Side-chain recognition in a minibinder for lipopolysaccharide N-acetylmannosaminouronosyltransferase

The target is lipopolysaccharide N-acetylmannosaminouronosyltransferase from Pasteurellaceae.

Target sequence: MDKVDVNGIELLAARNQAELLAFLLNEQGVKTGKLVAINAEKVMLSDEQPEVRSLLAKAEYKYADGISVVWTIRKKYPQFADLERIAGADLWLALMQQAANLGTPVFLVGGQSDVLAETFAKLDAMSVKVVGTQDGYFSLDQEIAIFERIKQSGAKIISVGLGSPKQEQFMQNAQAYYPDALYMGIGGSYDVFVGKVKRAPKCWQNAGLEWLYRLLKQPTRWQRQRRLIKYAYHYWRNQL

Starting binder sequence: DDDEEAEEFFEFFSGMMTEYAEEDDDDDDEDYSGMKFTDEEAEEFKRQMYKLLKEYKDEPFEEFPDQLVRLFFKYQNR

Backbone model:
Amino acid sequence: MDKVDVNGIELLAARNQAELLAFLLNEQGVKTGKLVAINAEKVMLSDEQPEVRSLLAKAEYKYADGISVVWTIRKKYPQFADLERIAGADLWLALMQQAANLGTPVFLVGGQSDVLAETFAKLDAMSVKVVGTQDGYFSLDQEIAIFERIKQSGAKIISVGLGSPKQEQFMQNAQAYYPDALYMGIGGSYDVFVGKVKRAPKCWQNAGLEWLYRLLKQPTRWQRQRRLIKYAYHYWRNQL
Amino acid sequence: DDDEEAEEFFEFFSGMMTEYAEEDDDDDDEDYSGMKFTDEEAEEFKRQMYKLLKEYKDEPFEEFPDQLVRLFFKYQNR
Repeated sequence: MDKVDVNGIELLAARNQAELLAFLLNEQGVKTGKLVAINAEKVMLSDEQPEVRSLLAKAEYKYADGISVVWTIRKKYPQFADLERIAGADLWLALMQQAANLGTPVFLVGGQSDVLAETFAKLDAMSVKVVGTQDGYFSLDQEIAIFERIKQSGAKIISVGLGSPKQEQFMQNAQAYYPDALYMGIGGSYDVFVGKVKRAPKCWQNAGLEWLYRLLKQPTRWQRQRRLIKYAYHYWRNQL
Repeated sequence: DDDEEAEEFFEFFSGMMTEYAEEDDDDDDEDYSGMKFTDEEAEEFKRQMYKLLKEYKDEPFEEFPDQLVRLFFKYQNR
């Protein structure tokens, strides 16, 4: 699979979801390593925090999750002008469906216990071989026992929904203990899958500047908004 | 030419910010009915945003986000 660079971060240049899925899991088996979604905020955060930059650099597989990173790749690499957006929640669901087709064992980490239980029930109904679960509420001193459970389960795909950067750190630590699996950082995909997360209203698209209005009402978001504005500026200047 | 560059930036910027807003699933503010721009106001905002981008082309970035927010306040509070 071809690779591209965005602001010093190396990404897989998968043209669409089907191509990325086939790379990760097929009849020959599963890729081993850490799969991390890259969005504009992570790109800017990696410039600000050396520990985030290191975690991203150590991830074996990174993909563009977000229209801003997709547009950056299209602008920077004309041969990938047709590269499609891959939403992480959609990729995760497709990976679960393929795991069911191939009998690939899956371990689920993260989420609230009720969300995770519903996720398990739905995946089980899809014939996904879920060999273990762990909700997102555990202390650091419990991690070794969790890694041992994952290893003993024989799982080949580990879904990790703990939020960034916590999930990337968990995946790095788990991989050191049990390297023979694909670890996927999934963010809020469990909540999307069970229908807990609502879609944004369409009126946000019509306004075009709704984010500024929200920022003015809730100034605690300013740090994140400055990162996104900074990304857009670097995009315009061709500095990514 | 200058209008084309400003439109490209605005489209990218709006798309990115819309995607970010969708990640923040918070239903505490449902009423956006009082917030709107006329077509003339939107075009003037784009022109002033492009002028701001050009002013910062060779300058340090640090003040650009604050300047953009101040521009938005000018159009919201009139």

All structures and binding effects described here come from computation, and none has been measured.

The first variant makes the swaps F10→N, E62→Y and F73→A in the starting binder, which serves as the baseline. Binder F10 and F73 rest on target L209 and L216, respectively, and the backbone of binder E62 hydrogen-bonds to target R226. Assuming the binder acquires these swaps, the complex is predicted to be less stable. No reliable pose emerges, so the new contacts are unknown. Removing two aromatic rings from target leucines may cost nonpolar packing, though later variants do without F73.

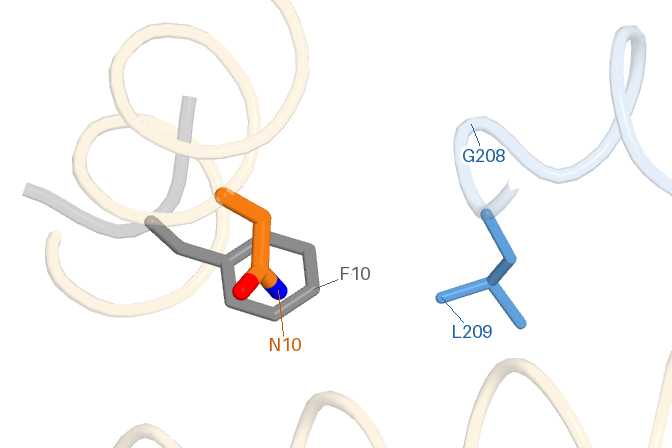
The F10→N site beside target G208 and L209, with the old side chain gray, the new one orange and target residues blue. In every panel, a dashed line is a polar contact in that particular model; only those that persist from model to model count as bonds in the text.

The next variant combines F13→L, Y20→M, L53→T and F73→L. Binder F13 lies against target W211, I229 and A232, while binder Y20 hydrogen-bonds to target R224 and packs against it and L228. Binder L53 meets target W236, and binder F73 meets target L216. The swaps are expected to leave binding about as it is, and the baseline stays. Of those target partners, L13 keeps I229, M20 keeps L228, T53 keeps W236 and L73 has no lasting contact. Binder M17 additionally reaches target Q225 and I229, which may offset the losses.

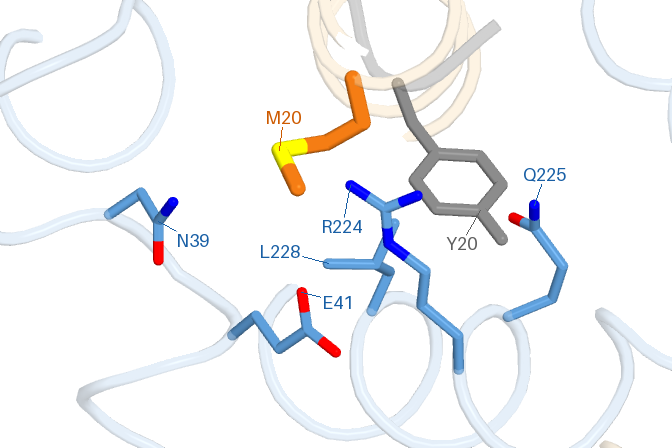
Y20→M near target R224, Q225 and L228.

The swaps M17→I and E19→R both fall in the binder's first helix. M17 packs against target W211 and L228. E19 lies along target G66 and I67, hydrogen-bonds to the I67 backbone and forms a salt bridge with target R85. Upon these swaps, the modelled complex forms far less readily, and the pair is dropped. The binder cannot be placed with confidence. An arginine facing target R85 would turn attraction into repulsion, and branched isoleucine may lack methionine's flexible reach.

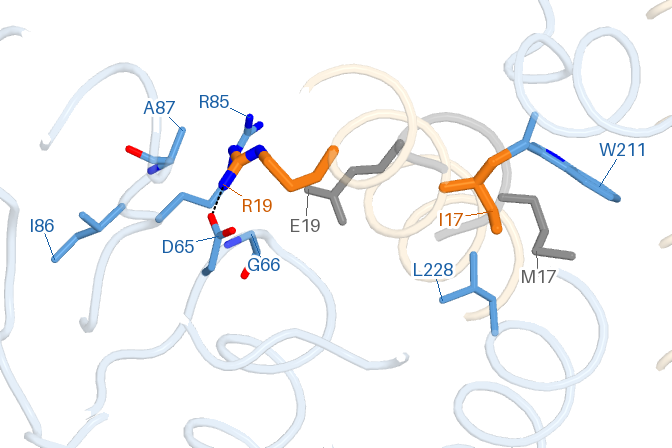
E19→R and M17→I with target G66, R85, W211 and L228.

Another variant pairs A21→D with P65→N. Binder A21 has no persistent partner, whereas binder P65, in the third helix, touches target W222, R226 and I229. If these swaps are made, the binder is predicted to bind far better, and this becomes the baseline. D21 lies against target R214 and forms a salt bridge with target R221, while N65 retains only target I229. Binder F45 also gains target W211, and binder F61 gains target R226. An acid suits the arginine patch, and replacing proline may let the helix settle differently, but the two effects are not separated here.

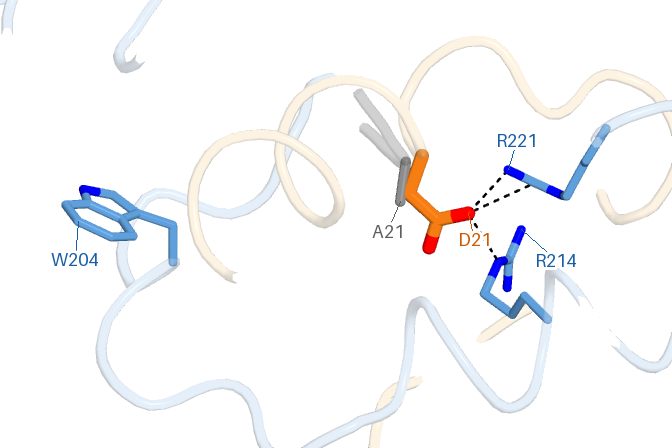
A21→D with target W204, R214 and R221.

Next come E19→D, F37→I and L53→F. Binder E19 holds target R85 and the I67 backbone, loop residue F37 covers target L209, L212 and Y213, and binder L53 rests on target W236. Assuming the binder acquires all three, the predicted complex is more stable, and they enter the baseline. D19 preserves both the salt bridge and the backbone hydrogen bond with a shorter side chain. I37 shifts to target C203 and W204, and F53 only grazes target W236. Binder F9 gains target Y235, and binder M16 gains target A40 and Y231, so a closer fit of the first helix may contribute.

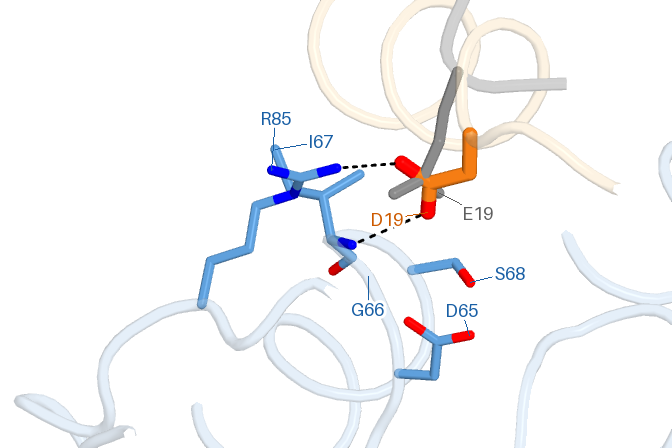
E19→D beside target G66, I67 and R85.

The swaps E5→I, F12→H and E22→H run along the first helix. Binder F12 sits among target S68, W71, Y231, A232 and Y235, while binder E5 just brushes target W236, and binder E22 target V192 and V197. This combination is expected to weaken binding greatly and is discarded. H12 retains only target W71 and Y235, and I5 has no regular partner. H22 touches target V192 and makes a backbone hydrogen bond with target G188. The smaller, more polar histidine probably fills the largely aromatic site at position 12 poorly.

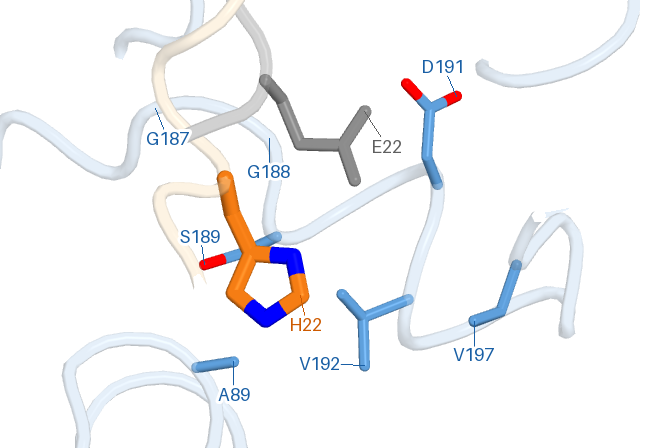
E22→H near target G188, V192 and V197.

A further variant carries D21→A, R70→K and Q76→K. In the current baseline's model, binder D21 only skims target R224, and binder R70 has no steady partner. Binder Q76 lies on target L216 and hydrogen-bonds to its backbone. Upon these swaps, the complex is predicted to form about as readily, and the baseline is retained. A21 lightly touches target W211, R214 and R221, K70 stays free, and K76 keeps the packing without the hydrogen bond. The tolerated return to alanine cautions against crediting D21 alone for the earlier gain.

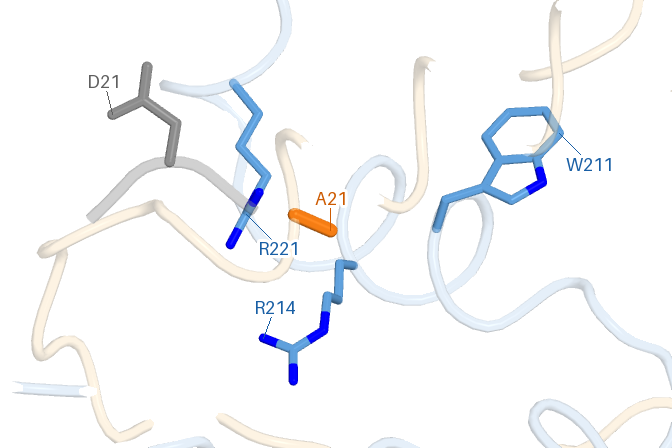
D21→A near target W211, R214 and R221, with the old binder laid onto the new pose.

The following set is E5→D, M17→K, D27→R and R78→K. Binder M17 rests on target W211 and L228, and the backbone of binder D27 hydrogen-bonds to target K198. Binder E5 and R78 make glancing contact with target W236 and W204, respectively. If these swaps are made, the binder is computed to bind far worse, and none is kept. K17 leaves both nonpolar partners for target E210. D5 packs against target W236, R27 grazes target K196 and K78 has no lasting contact. A charged group is probably ill suited to the greasy surface that methionine covers.

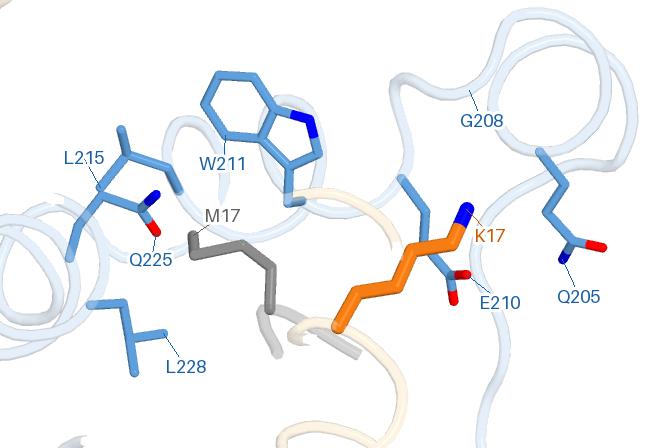
M17→K with target E210, W211 and L228.

Another variant introduces E5→F, D24→L, I37→L and L68→Y. Binder E5 scarcely meets target W236, and binder D24 has no settled partner. Binder I37 lies on target C203 and W204, and binder L68 on target I229. Assuming the binder acquires this set, the modelled complex is much less stable, so the baseline stands. F5 packs against target W236, L24 against V197, and L37 against W204 and L216, while Y68 adds a hydrogen bond to target Q225. Binder K46 loses its hold on target A207 and L209, but the contacts do not clearly explain so large a decline.

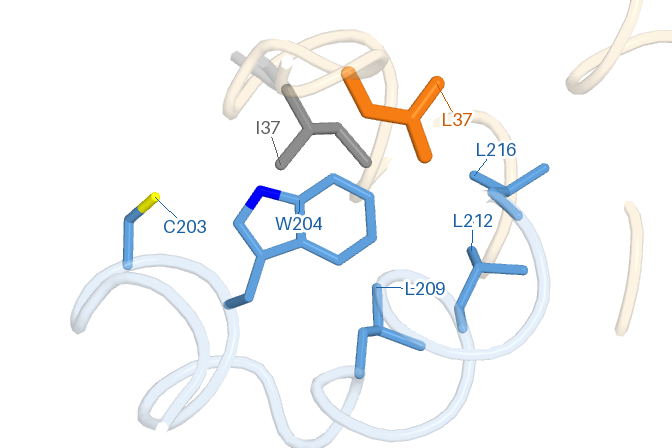
I37→L among target C203, W204 and L216.

The swaps E5→H, F45→I and F72→E touch all three helices. Binder E5 is marginal at target W236, binder F45 covers target L209, W211 and L212, and binder F72 nestles among target W211, L212, L215 and W222. The swaps are expected to weaken binding sharply and are set aside. H5 makes no steady contact, and I45 loses target W211. E72 keeps the same neighbors and hydrogen-bonds to target Q225, yet that bond probably cannot repay the cost of burying a carboxylate among tryptophans and leucines.

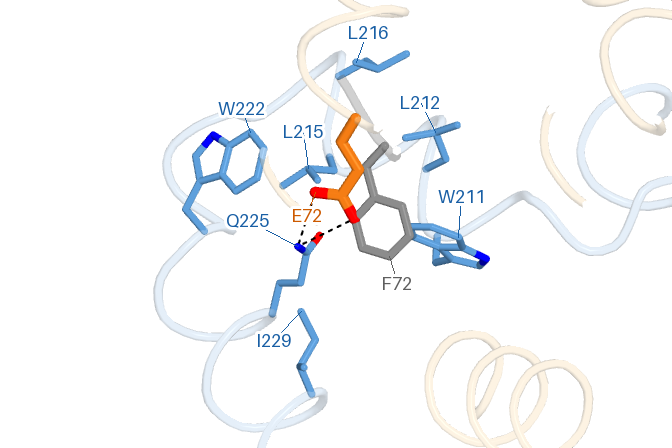
F72→E among target W211, L212, L215, W222 and Q225.

The next combination is F9→Y, F12→Y and D21→E. Binder F9 packs against target A232, Y235 and W236, binder F12 fills its site between target W71 and Y231, and binder D21 skims target R224. Upon these swaps, the predicted complex forms less readily, leaving the baseline unchanged. Y9 keeps only target W236 and Y12 loses target Y231, although E21 forms a salt bridge with target R221. The added hydroxyls may keep the rings from seating fully.

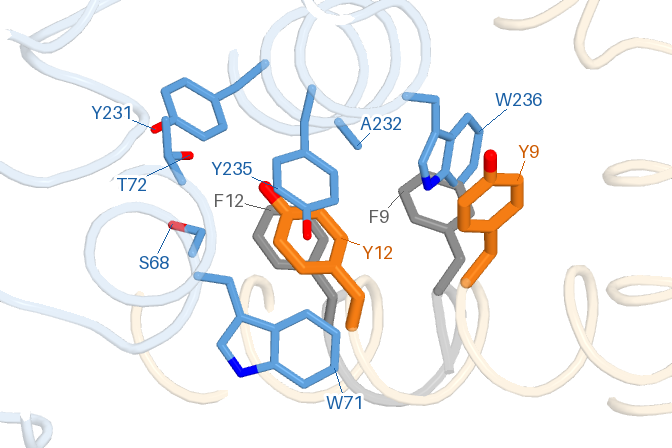
F12→Y and F9→Y with target W71, Y231, A232, Y235 and W236.

F12→Y is also tried with F45→W, K46→M and F72→L. Binder F12 occupies the site by target W71, and binder F45 and F72 share target W211 and L212. Binder K46 touches target L209 and hydrogen-bonds to the backbone of target A207. If these swaps are made, the binder is expected to bind far worse, and they are not adopted. The model offers no trustworthy arrangement. Reshaping three well-packed rings while removing a hydrogen-bond donor plausibly spoils the fit, with no single cause identifiable.

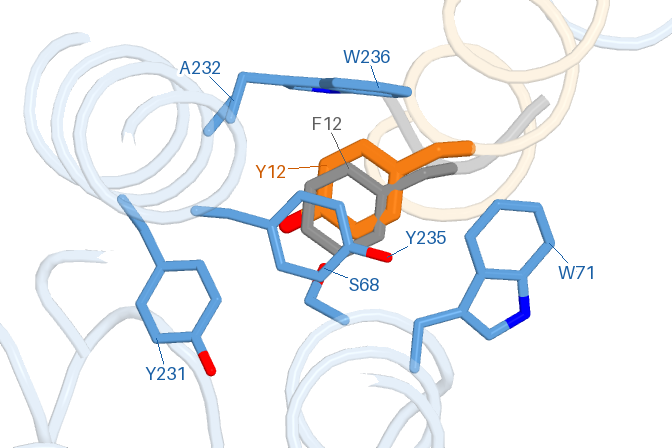
F12→Y beside target S68, W71, Y231 and Y235.

Then come Y20→F, D24→N, D25→P and F73→K. Binder Y20 now only brushes target R214 and R224, and binder D24 lacks a regular partner. Binder D25 sits near the like-charged target D191, and binder F73 rests on target W222. Assuming the binder acquires these swaps, the complex is predicted to be more stable, and this becomes the baseline. F20 packs against target R221, R224 and L228. N24 hydrogen-bonds to target R224 and, through its backbone, to target R221. P25 lies on target D191 and V197, and K73 keeps target W222. Binder E22 also gains a salt bridge with target R85. Relief of charge repulsion and closer packing probably both help.

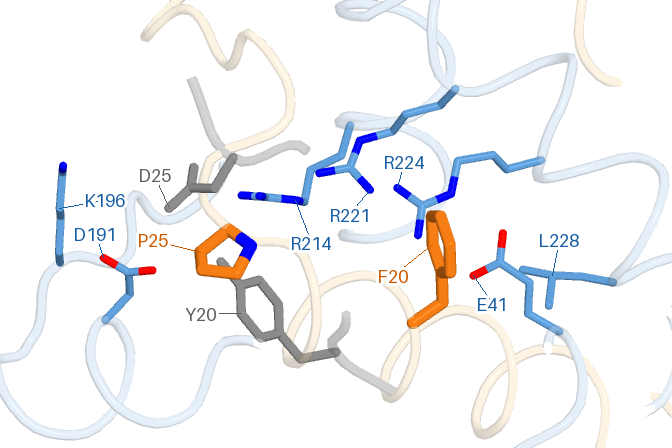
Y20→F and D25→P with target D191, R221, R224 and L228.

The swaps D19→A, D21→L and D29→P each replace a binder aspartate. D19 holds target R85 and the I67 backbone, D21 now forms salt bridges with target R214 and R221, and D29 pairs with target R214 and hydrogen-bonds to target Q218. The swaps are expected to weaken binding, so the aspartates stay. A19 hardly reaches target G66, L21 keeps packing against target W211 and R214, and P29 loses steady contact. The lost charge pairs are the likely cause, despite a new one between binder D26 and target R221.

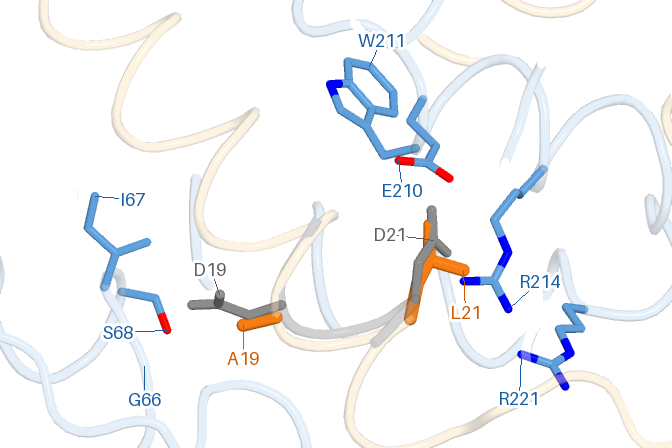
D21→L and D19→A with target G66, I67, W211, R214 and R221.

Another variant combines D26→I with K54→R. Binder D26, in the loop, grazes target D191, and binder K54 grazes target W236. Upon these swaps, the modelled complex forms about as readily, and the baseline is kept. I26 packs against target Q218 and R221, while R54 has no lasting partner. Both positions appear peripheral, where added contact may count for little.

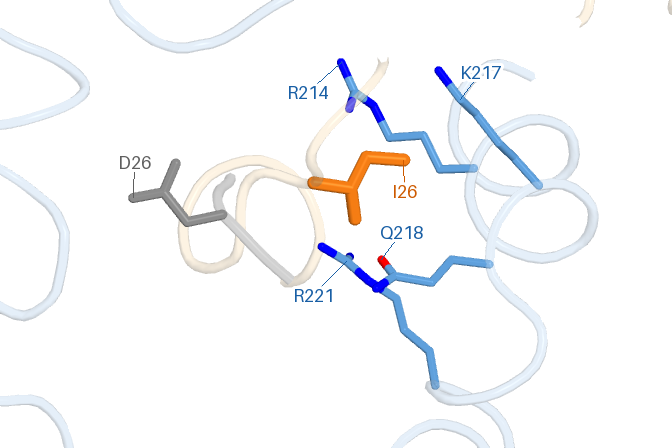
D26→I near target Q218 and R221, with the old binder laid onto the new pose.

The best design overall carries E19→D, Y20→F, A21→D, D24→N, D25→P, F37→I, L53→F, P65→N and F73→K. It is predicted to bind far better than the starting binder, with a confidently modelled interface.

Final binder sequence: DDDEEAEEFFEFFSGMMTDFDEENPDDDDEDYSGMKITDEEAEEFKRQMYKLFKEYKDEPFEEFNDQLVRLFKKYQNR

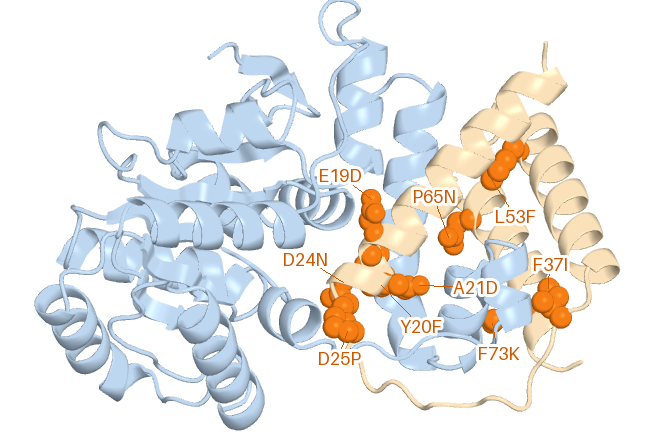
The whole final complex, with the target pale blue, the binder pale orange and side chains that differ from the start as orange spheres.

The predictions favor a nonpolar core with well-placed acids at its rim, although every variant changes several residues, so individual preferences remain inferences. Phenylalanine is favored at binder positions 9 and 12, against target W71 and the Y231 to W236 stretch, and at 45 and 72, around target W211 and L212. Methionine suits position 17, against target W211 and L228, and phenylalanine suits position 20 nearby. Binder F13, M16, F61 and F64 complete the packing along the target's L228 to Y233 stretch, with leucine apparently tolerated at 13.

At the rim, the predictions favor an acid at binder position 19 for target R85 and the I67 backbone. Aspartates at 21 and 29 suit target R214 and its neighbors, though 21 can accept alanine in one setting. Asparagine at 24 and 65 and proline at 25 accompany predicted gains, while positions 26, 54, 70, 73 and 76 appear more permissive. The changes to avoid are charges at 17 or 72, polar rings at 9 or 12, resized side chains at 45, reversal of the charge at 19 and wholesale removal of the acids that face the target's arginines.